# A nanobody against CB1 cannabinoid receptor-interacting protein 1

A tryptophan on a β-strand of CB1 cannabinoid receptor-interacting protein 1 is the landmark of this binding site. The starting nanobody gathers framework and CDR3 side chains around its broad indole ring.

Target sequence: MGDIPGLVKISVSLKIQPNDGAVYFKVDGQRFGQNRTIKLLTGAKYKIEVSLRPGTVQATTMGIGGVNVPLEETSRDAQVASYTGIYDTEGVPHTKSGERQPIQVNMEFNDIGVFETVWQVKFYNYHKRDHCQWGNSFGSIEYECKPNETRSLMWINKETFH

Starting nanobody: QVQLVESGGGLVQPGGSLRLSCAASGSVDFVLYQGWYRQAPGKQRELVAHISSDGNTKYADSVKGRFTISRDNAKNTVYLQMNSLKPEDTAVYYCNEQSRDGYYTSGGTFEIIYSWGQGTQVTVSS

The two are predicted to dock like this:
Amino acid sequence: MGDIPGLVKISVSLKIQPNDGAVYFKVDGQRFGQNRTIKLLTGAKYKIEVSLRPGTVQATTMGIGGVNVPLEETSRDAQVASYTGIYDTEGVPHTKSGERQPIQVNMEFNDIGVFETVWQVKFYNYHKRDHCQWGNSFGSIEYECKPNETRSLMWINKETFH
Amino acid sequence: QVQLVESGGGLVQPGGSLRLSCAASGSVDFVLYQGWYRQAPGKQRELVAHISSDGNTKYADSVKGRFTISRDNAKNTVYLQMNSLKPEDTAVYYCNEQSRDGYYTSGGTFEIIYSWGQGTQVTVSS
């Protein structure tokens, strides 16, 4: 196994700015591609916090829905590395009534591959922002991942909303 | 549940070409990655190529410029075009799909299920 970690834990947190407001999800069951739908506003800024375990894991870039989210390292020790960034939804169209929107989420890392997943999202116009607060709040989404043998991508084993 | 069926393997001379196909059936919603791996006798399975849901591709260094991964979403099929084949390309080739297929535990964790094909043999020899 050499120096490759056997497991990588990736925690992603979103807070709506400027007041670090909570983000919510709705439980949709199996009616759409995913059970849970993250509720976001168009035209908003979300503070993204990323925690990586073990702390030897280094992120370089992050993308959410095709939007580049530059990450800045905020802390690092042997157990955890932490990063922050801003996800700006300016220009993102709202999601039509009755629909859900899959958005690509990816991160690149030095020497252990690519993390990629899809979030099921509903984007709301600002005048409907009260609807974004109906549902379950969450602090973070945690992924348990395993780098593949050639360090080219990560297999995601588990996803947990906390 | 997704089932994957590979085809297109065979025996070919060095310098030749083959096109592998991987047809998917069952639920295919929210596919994250589709890819090709290979395993030669006595070696670990290694990534050959993958294509993400947004169309980004990645190749092993040993196959860059010779192999091309592509996808036909209408047919739920992923292809690997292999050109300029070399004896070191001899292996069983497996297709793989990572999707949002899985189940929730009683604790609310979503456990993701991977899908693999049974493999197709590619042999490159004189």
């Amino acid at each position: 196994m050499g120096d490759i970690p056997g497991l990588v834990k990736i925690s992603v947190s979103l807070k709506i700015q400027p007041n670090d407001g909570a983000v919510y999800f709705k439980v949709d069951g199996q009616r759409f591609g995913q059970n849970r739908t993250i509720k976001l506003l168009t035209g908003a800024k979300y503070k993204i916090e990323v925690s990586l375990r073990p702390g030897t894991v280094q992120a370089t870039t992050m993308g959410i829905g095709g939007v580049n989210v530059p990450l800045e390292e905020t802390s690092r020790d042997a157990q955890v590395a932490s990063y922050t960034g801003i996800y700006d939804t300016e220009g993102v169209p709202h999601t039509k009534s009755g629909e859900r929107q899959p958005i690509q989420v990816n991160m690149e890392f030095n020497d252990i591959g690519v993390f990629e997943t899809v979030w099921q999202v509903k984007f709301y116009n600002y005048h409907k922002r009260d609807h974004c607060q109906w549902g379950n709040s969450f602090g973070s989404i945690e992924y348990e991942c395993k780098p593949n043998e050639t360090r080219s991508l990560m297999w995601i084993n588990k996803e947990t909303f906390h | 549940q997704v089932q994957l069926v590979e085809s297109g393997g065979g025996l070919v001379q060095p310098g030749g070409s083959l096109r592998l196909s991987c047809a998917a059936s069952g639920s295919v919603d929210f596919v994250l990655y589709q890819g090709w791996y290979r395993q030669a006798p006595g070696k670990q399975r290694e990534l050959v190529a993958h294509i993400s849901s947004d169309g980004n591709t990645k190749y092993a260094d040993s196959v860059k410029g010779r192999f091309t991964i592509s996808r036909d979403n209408a047919k739920n099929t992923v292809y690997l075009q292999m050109n300029s084949l070399k004896p070191e390309d001899t292996a069983v080739y497996y297709c793989n799909e990572q999707s949002r297929d899985g189940y929730y535990t009683s604790g609310g964790t979503f456990e993701i299920i991977y899908s693999w094909g049974q493999g197709t043999q590619v042999t490159v020899s004189s």

The structures and effects on binding described here are a prediction model's best guesses, not measurements. Numbering is sequential along each chain and follows no antibody scheme.

That tryptophan is target Trp155. The binder's CDR3 pairs with the same strand through backbone hydrogen bonds to target Asn157 and Glu159, while CDR1 and CDR2 cover a patch around target Gln104, Glu116 and Val118. Each candidate mutates the best binder so far, called the template.

## The paired strand and the CDR2 rim

The first candidate carries Phe110Tyr, at a CDR3 position whose backbone pairs with target Glu159. Predicted affinity is essentially unchanged, so the template stays. The tyrosine keeps the backbone bond and also leans against Glu159, a reminder that an extra contact need not bring a gain.

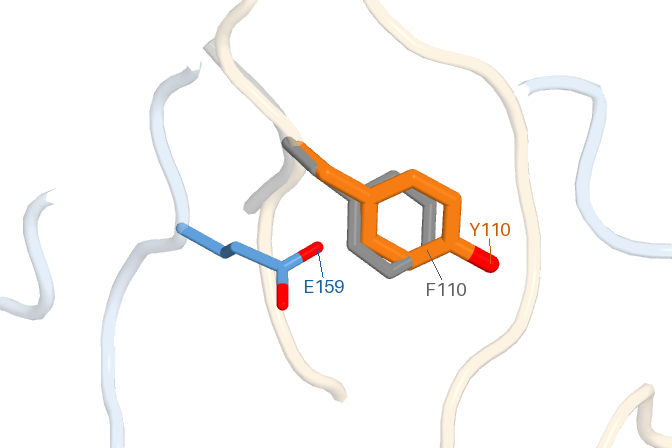
Phe110Tyr beside target Glu159, with the old side chain in gray, the new one in orange and the target in blue. Only one of the repeated predictions is pictured each time, with dashes for its possible hydrogen bonds; the text counts only contacts that most of the models share.

In Ser52Leu/Gly102Pro/Ile113Tyr, the original CDR2 serine only grazes target Glu116, and neither CDR3 residue has a lasting contact. The candidate underperforms badly in silico. The model cannot place it reliably, so contacts offer no explanation, though proline may restrict a loop shape that glycine allows.

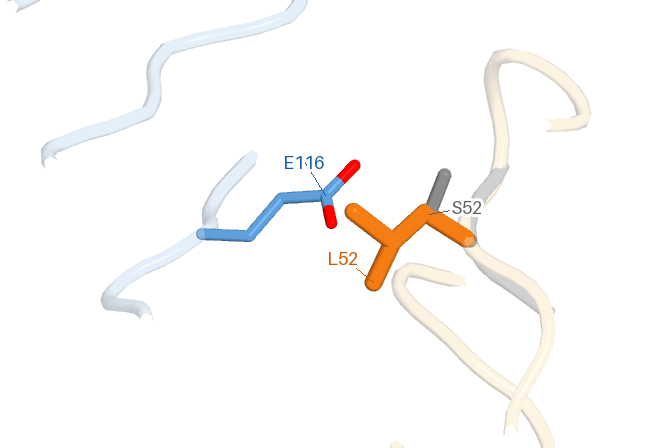
Ser52Leu near target Glu116, with the variant overlaid on the template's pose.

Ser52Tyr/Arg100Glu/Tyr114Ser changes the same serine and two CDR3 residues. Binder Arg100 touches target Gln34 and forms a salt bridge with Glu159, while binder Tyr114 rests on target Trp155 and hydrogen-bonds to the Ile156 backbone. The set is predicted to impair binding. No dependable pose emerges; facing one carboxylate with another and removing an aromatic ring are both plausible costs.

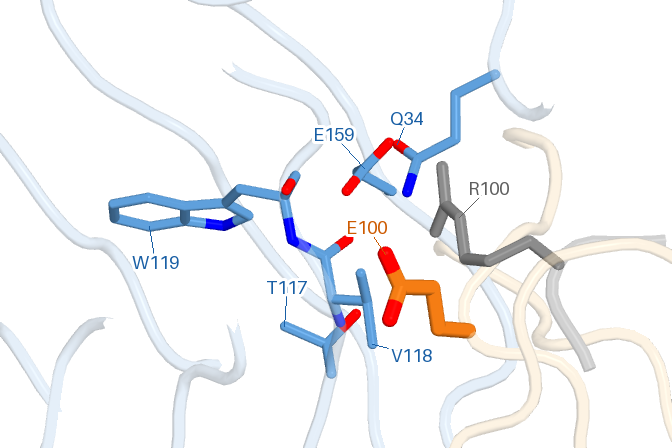
Arg100Glu overlaid on the template's pose, near target Gln34, Val118 and Glu159.

Gln98Asn shortens a CDR3 side chain lying against target Trp155. The model finds binding about as likely as before, and the mutation is not kept. The nanobody adopts a different pose, with the asparagine just brushing target Val118, so this says little about the original contact.

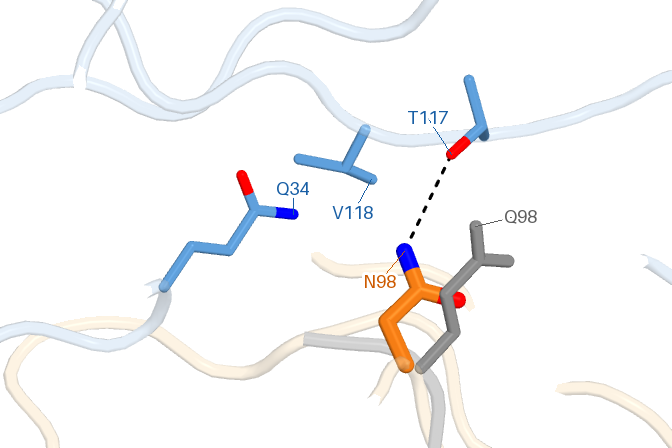
Gln98Asn near target Gln34, Thr117 and Val118, with the template overlaid on the new pose.

Ser53Trp replaces a CDR2 serine that hydrogen-bonds to target Gln104. This candidate performs on a par with the template in silico and is set aside. The indole lies across target Pro102 and Gln104, and binder Gln44 gains a hydrogen bond to target Glu149. The new contacts may simply offset the lost bond.

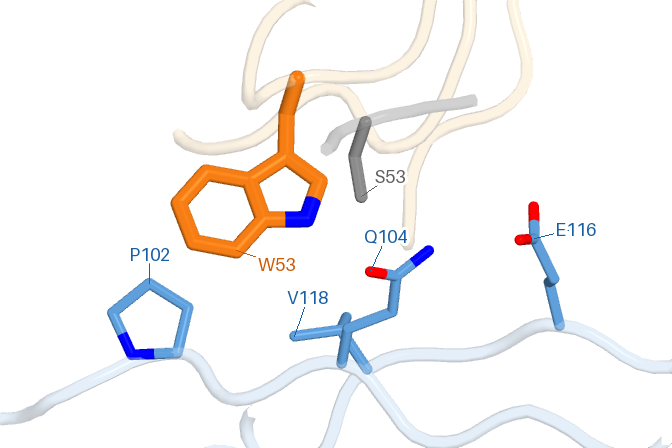
Ser53Trp among target Pro102, Gln104, Glu116 and Val118.

Ser53Asn/Thr109His/Glu111Asn alters that serine along with two CDR3 residues touching target Lys158, of which the threonine also hydrogen-bonds to target Thr160. Predicted affinity falls. The pose is uncertain, but losing a strand-friendly threonine and a negative charge beside the lysine could each contribute.

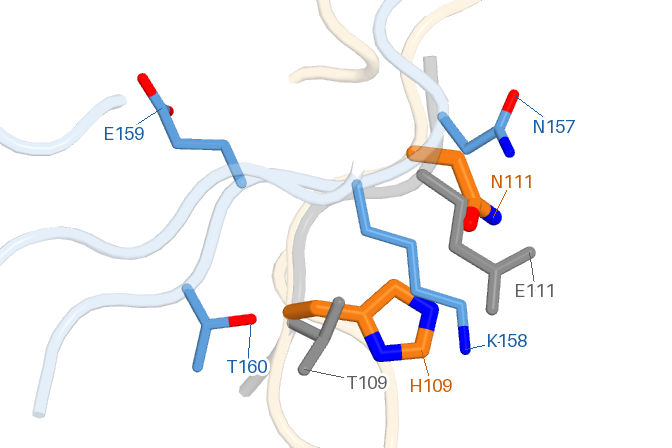
Thr109His/Glu111Asn alongside target Asn157, Lys158, Glu159 and Thr160.

Next comes Tyr104Phe/Gly108Ser/Thr109Ser. The template's tyrosine rests on target Asn35, its glycine skims target Arg36 and Glu159, and its threonine meets target Lys158 and Thr160. The candidate is predicted to bind more weakly. Each change is chemically modest, and without a trustworthy pose none can be singled out.

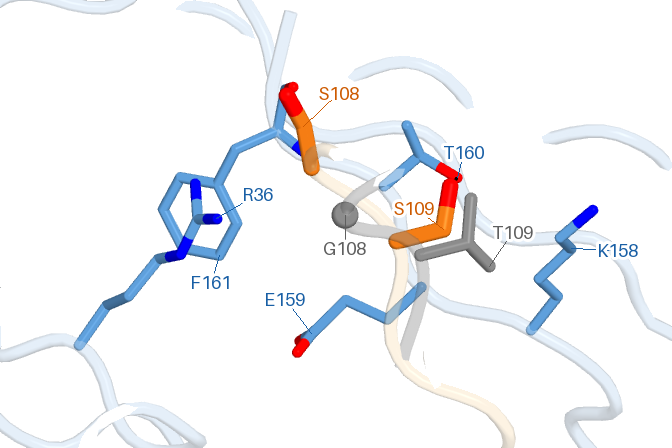
Gly108Ser/Thr109Ser with target Arg36 and the stretch from Lys158 to Phe161.

## Packing by CDR1 and CDR3

Leu32Ile/Phe110Tyr/Ile112Phe is again built on the starting nanobody. Binder Leu32 contacts target Thr117 and Val118, binder Phe110 pairs with target Glu159, and binder Ile112 touches target Ile156 while pairing with Asn157. The combination is predicted to improve binding and becomes the template.

The new Phe112 keeps its backbone bond and spreads over target Ile156 through Glu159. Binder Ile32 retains the leucine's partners, and Tyr110 again leans on target Glu159. Around target Glu116, binder His50 gains a hydrogen bond and the like charge of binder Asp54 is no longer close. Broader packing at position 112 is an attractive explanation, since Phe110Tyr alone is neutral, but the contributions are not separated.

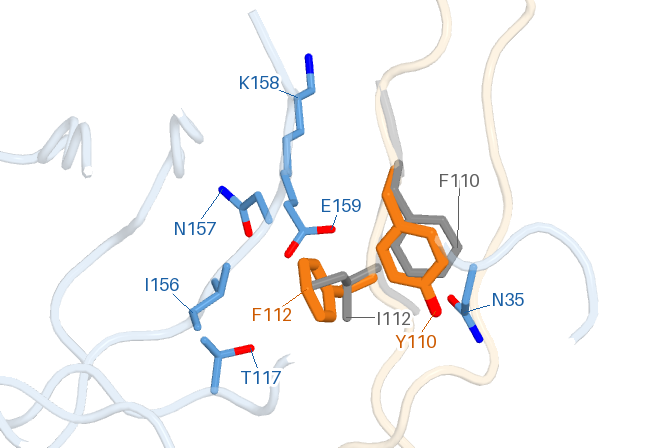
Phe110Tyr/Ile112Phe with target Asn35, Thr117 and Ile156 through Glu159.

Ser52Pro/Arg100Leu/Glu111Ala replaces a serine in faint contact with target Gln104 and Glu116, an arginine now bonded to target Asn35 and Glu159, and a glutamate against target Lys158. By the model, this candidate is far less likely to bind. It has no reliable placement; lost polar contacts or a proline distorting CDR2 could be responsible.

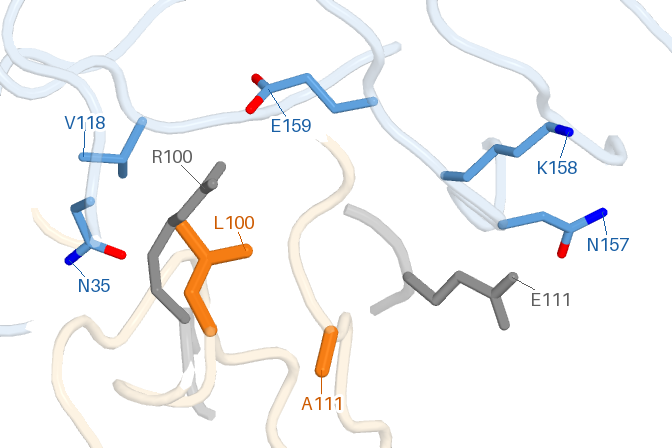
Arg100Leu/Glu111Ala near target Asn35, Lys158 and Glu159.

Gly108Tyr puts a ring where the binder only just reaches target Arg36 and Glu159. Predicted affinity falls steeply. With no credible pose, the reason is an inference: the position may lack room, or need backbone angles that favor glycine. Either would fit the earlier candidate containing Gly108Ser.

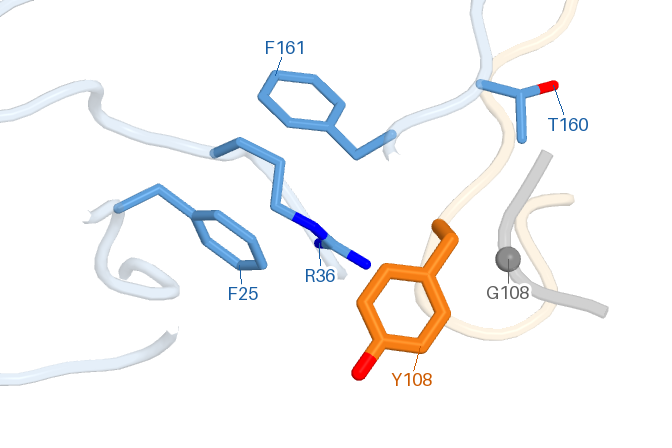
Gly108Tyr among target Phe25, Arg36, Thr160 and Phe161.

Tyr33Phe/Ser106Gly/Tyr114Phe removes three hydroxyl groups. Binder Tyr33 now touches target Leu153, binder Ser106 has no regular partner, and binder Tyr114 meets target Trp155 and the Ile156 backbone. The candidate outperforms the template in silico, and all three mutations are carried forward.

The new Phe33 contacts target Glu116 as well as Leu153, and binder Ser52 gains a hydrogen bond to that glutamate. Binder Phe114 stays on target Trp155 but gives up its bond to the Ile156 backbone, which binder Gln98 now engages. Binder Gly106 remains out of contact, while Tyr104 and Tyr110 lose their packing on target Asn35 and Glu159, respectively. The plainer rings may let neighboring polar groups settle more favorably.

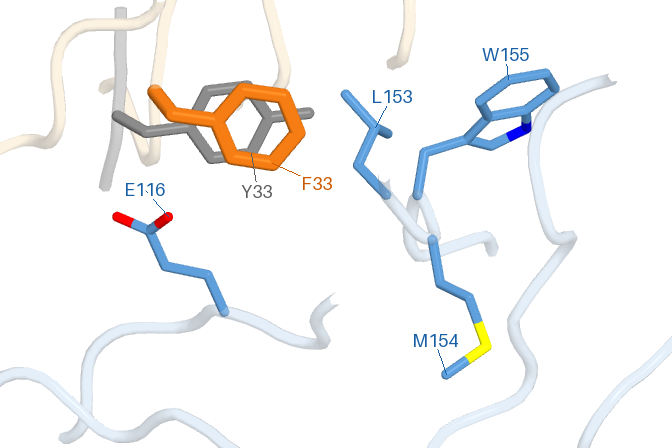
Tyr33Phe beside target Glu116, Leu153, Met154 and Trp155.

Phe112Gly removes the ring covering target Ile156 through Glu159. The mutation is predicted to weaken binding. The backbone bond to target Asn157 survives, but the side-chain packing disappears. Elsewhere, binder Asn96 meets target Trp155 and binder Tyr104 shifts from target Gln34 to Arg36. The ring therefore seems to add something beyond strand pairing.

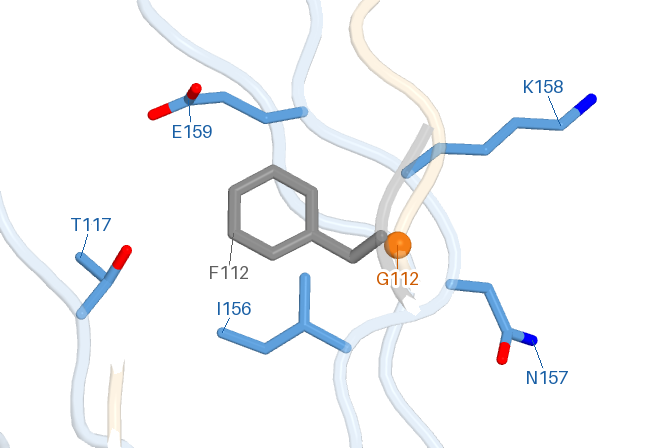
Phe112Gly against target Thr117 and Ile156 through Glu159.

Phe30Val/Ile32Lys/Phe112Arg changes that ring and two CDR1 residues: Phe30, on target Val118 and Gln120, and Ile32, on target Glu116 through Val118. Binding is predicted to be much weaker. The nanobody moves to another pose, with the valine out of contact and the lysine scarcely reaching target Gln30. The arginine hydrogen-bonds to target Gln34 and makes both a salt bridge and a backbone bond with Glu159, apparently a poor exchange for the hydrophobic packing.

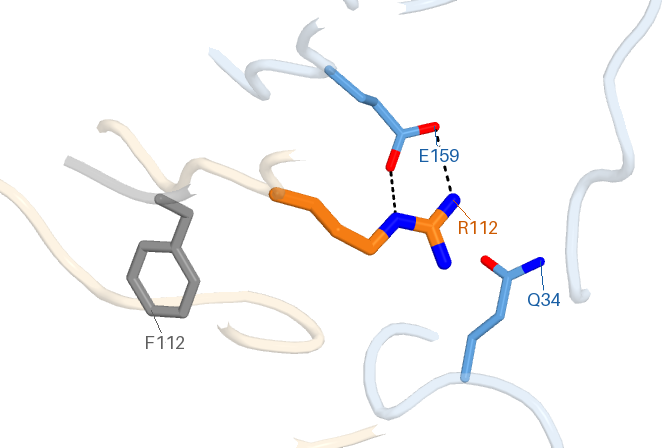
Phe112Arg with target Gln34 and Glu159, the template overlaid on the new pose.

## Around target Glu116 and the Asn35 loop

In Phe33His/Ser52Lys/Tyr110Asn, the first two mutations replace partners of target Glu116. Binder Tyr110, besides pairing with target Glu159, now bonds to the Gln34 backbone and lies against Arg36 and Phe161. The candidate underperforms in silico.

The histidine contacts target Leu153 and Trp155, the lysine touches Glu116 without a salt bridge, and the asparagine keeps only the backbone pairing. Among other shifts, binder His50 loses its bond to target Glu116, and binder Arg100 trades target Asn35 for the Val118 backbone. An opposite charge nearby seems no guarantee of a useful interaction.

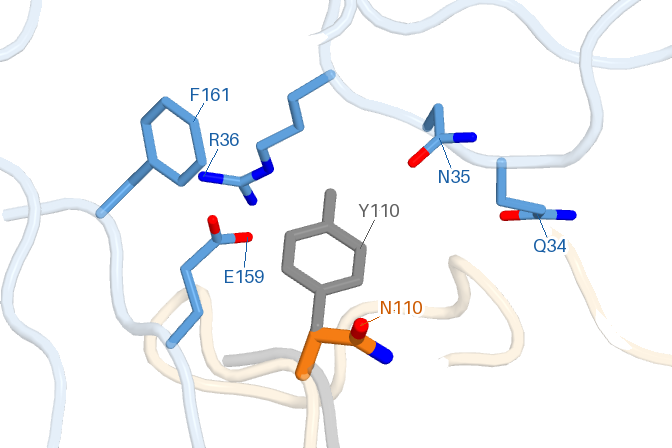
Tyr110Asn among target Gln34, Asn35, Arg36, Glu159 and Phe161.

Ile32Tyr/Phe33Gln/Gln98Leu alters the CDR1 pair covering target Glu116 through Val118 and Leu153, plus the glutamine that meets target Trp155 and bonds to the Ile156 backbone. Predicted affinity drops sharply. The model settles on no convincing pose. Crowding at position 32, the missing ring at 33 and leucine's lack of a polar side chain are all possible causes.

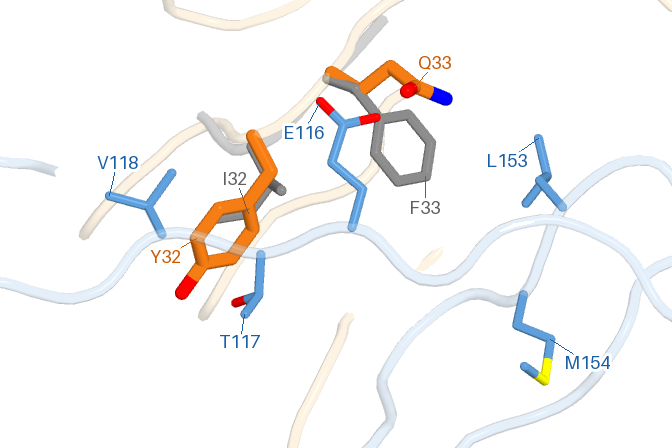
Ile32Tyr/Phe33Gln overlaid on the template's pose, near target Glu116, Val118 and Leu153.

Phe33Tyr returns a hydroxyl to the ring touching target Glu116 and Leu153. It is predicted to impair binding severely. The tyrosine keeps only Leu153. Binder Ser52 and Arg100 lose their hydrogen bonds to target Glu116 and Asn35, and binder Gln98 loses its packing on target Ile156, although binder Tyr104 regains target Asn35. This single mutation shows a modelled preference for phenylalanine in the current template, perhaps because the hydroxyl disturbs the arrangement around the glutamate.

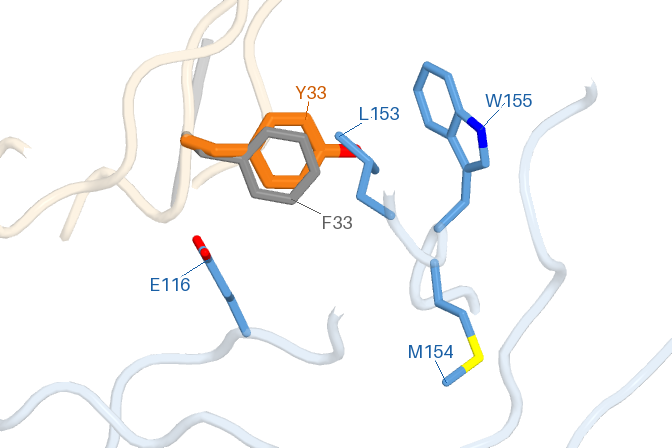
Phe33Tyr beside target Glu116, Leu153, Met154 and Trp155.

Arg100Tyr replaces the arginine that hydrogen-bonds to target Asn35 and forms a salt bridge with Glu159. The candidate is predicted to bind more tightly and takes over as the template. The tyrosine both bonds to Asn35 and rests against it, while binder Phe112 loses its packing on target Asn157. Salt bridges pay a price for shedding water, so a ring fitted to this loop may be worth more. The earlier glutamate and leucine offer no such ring, though both come with other mutations.

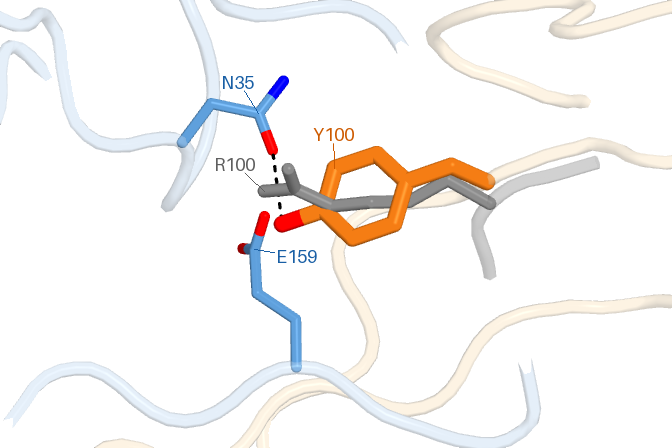
Arg100Tyr with target Asn35 and Glu159.

## The whole interface

The best design carries Leu32Ile/Tyr33Phe/Arg100Tyr/Ser106Gly/Phe110Tyr/Ile112Phe/Tyr114Phe and far outperforms the starting nanobody in silico.

Final nanobody: QVQLVESGGGLVQPGGSLRLSCAASGSVDFVIFQGWYRQAPGKQRELVAHISSDGNTKYADSVKGRFTISRDNAKNTVYLQMNSLKPEDTAVYYCNEQSYDGYYTGGGTYEFIFSWGQGTQVTVSS

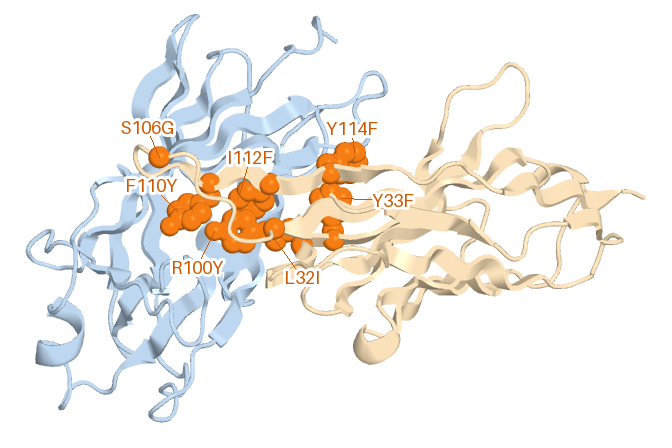
The final complex, with the target in pale blue, the binder in pale orange and side chains that differ from the start as orange spheres.

The predictions favor a CDR3 whose backbone pairs with target Asn157, Glu159 and Phe161, with aromatic side chains alongside. Single mutations support a phenylalanine at binder position 112, lying over that strand, and a tyrosine at 100, against target Asn35. Binder Tyr110 near target Gln34 and binder Phe114 on target Leu153 and Trp155 fit the pattern, though neither shows a benefit in isolation.

On the neighboring patch, the model favors hydrophobic CDR1 residues: Phe30 and Ile32 over target Val118 and, most clearly, Phe33 between target Glu116 and Leu153. Polar binder residues complete the predicted interface, with His50 and Ser52 bonding to target Glu116, Gln98 to the target Ile156 backbone and Thr109 to target Thr160.

The predictions argue against tyrosine at binder position 33 in this setting, bulk at 108 and stripping the side chain from 112. More tentatively, since the evidence comes from combined mutations, they disfavor positive charges at 32 and 112 and prolines at 52 and 102.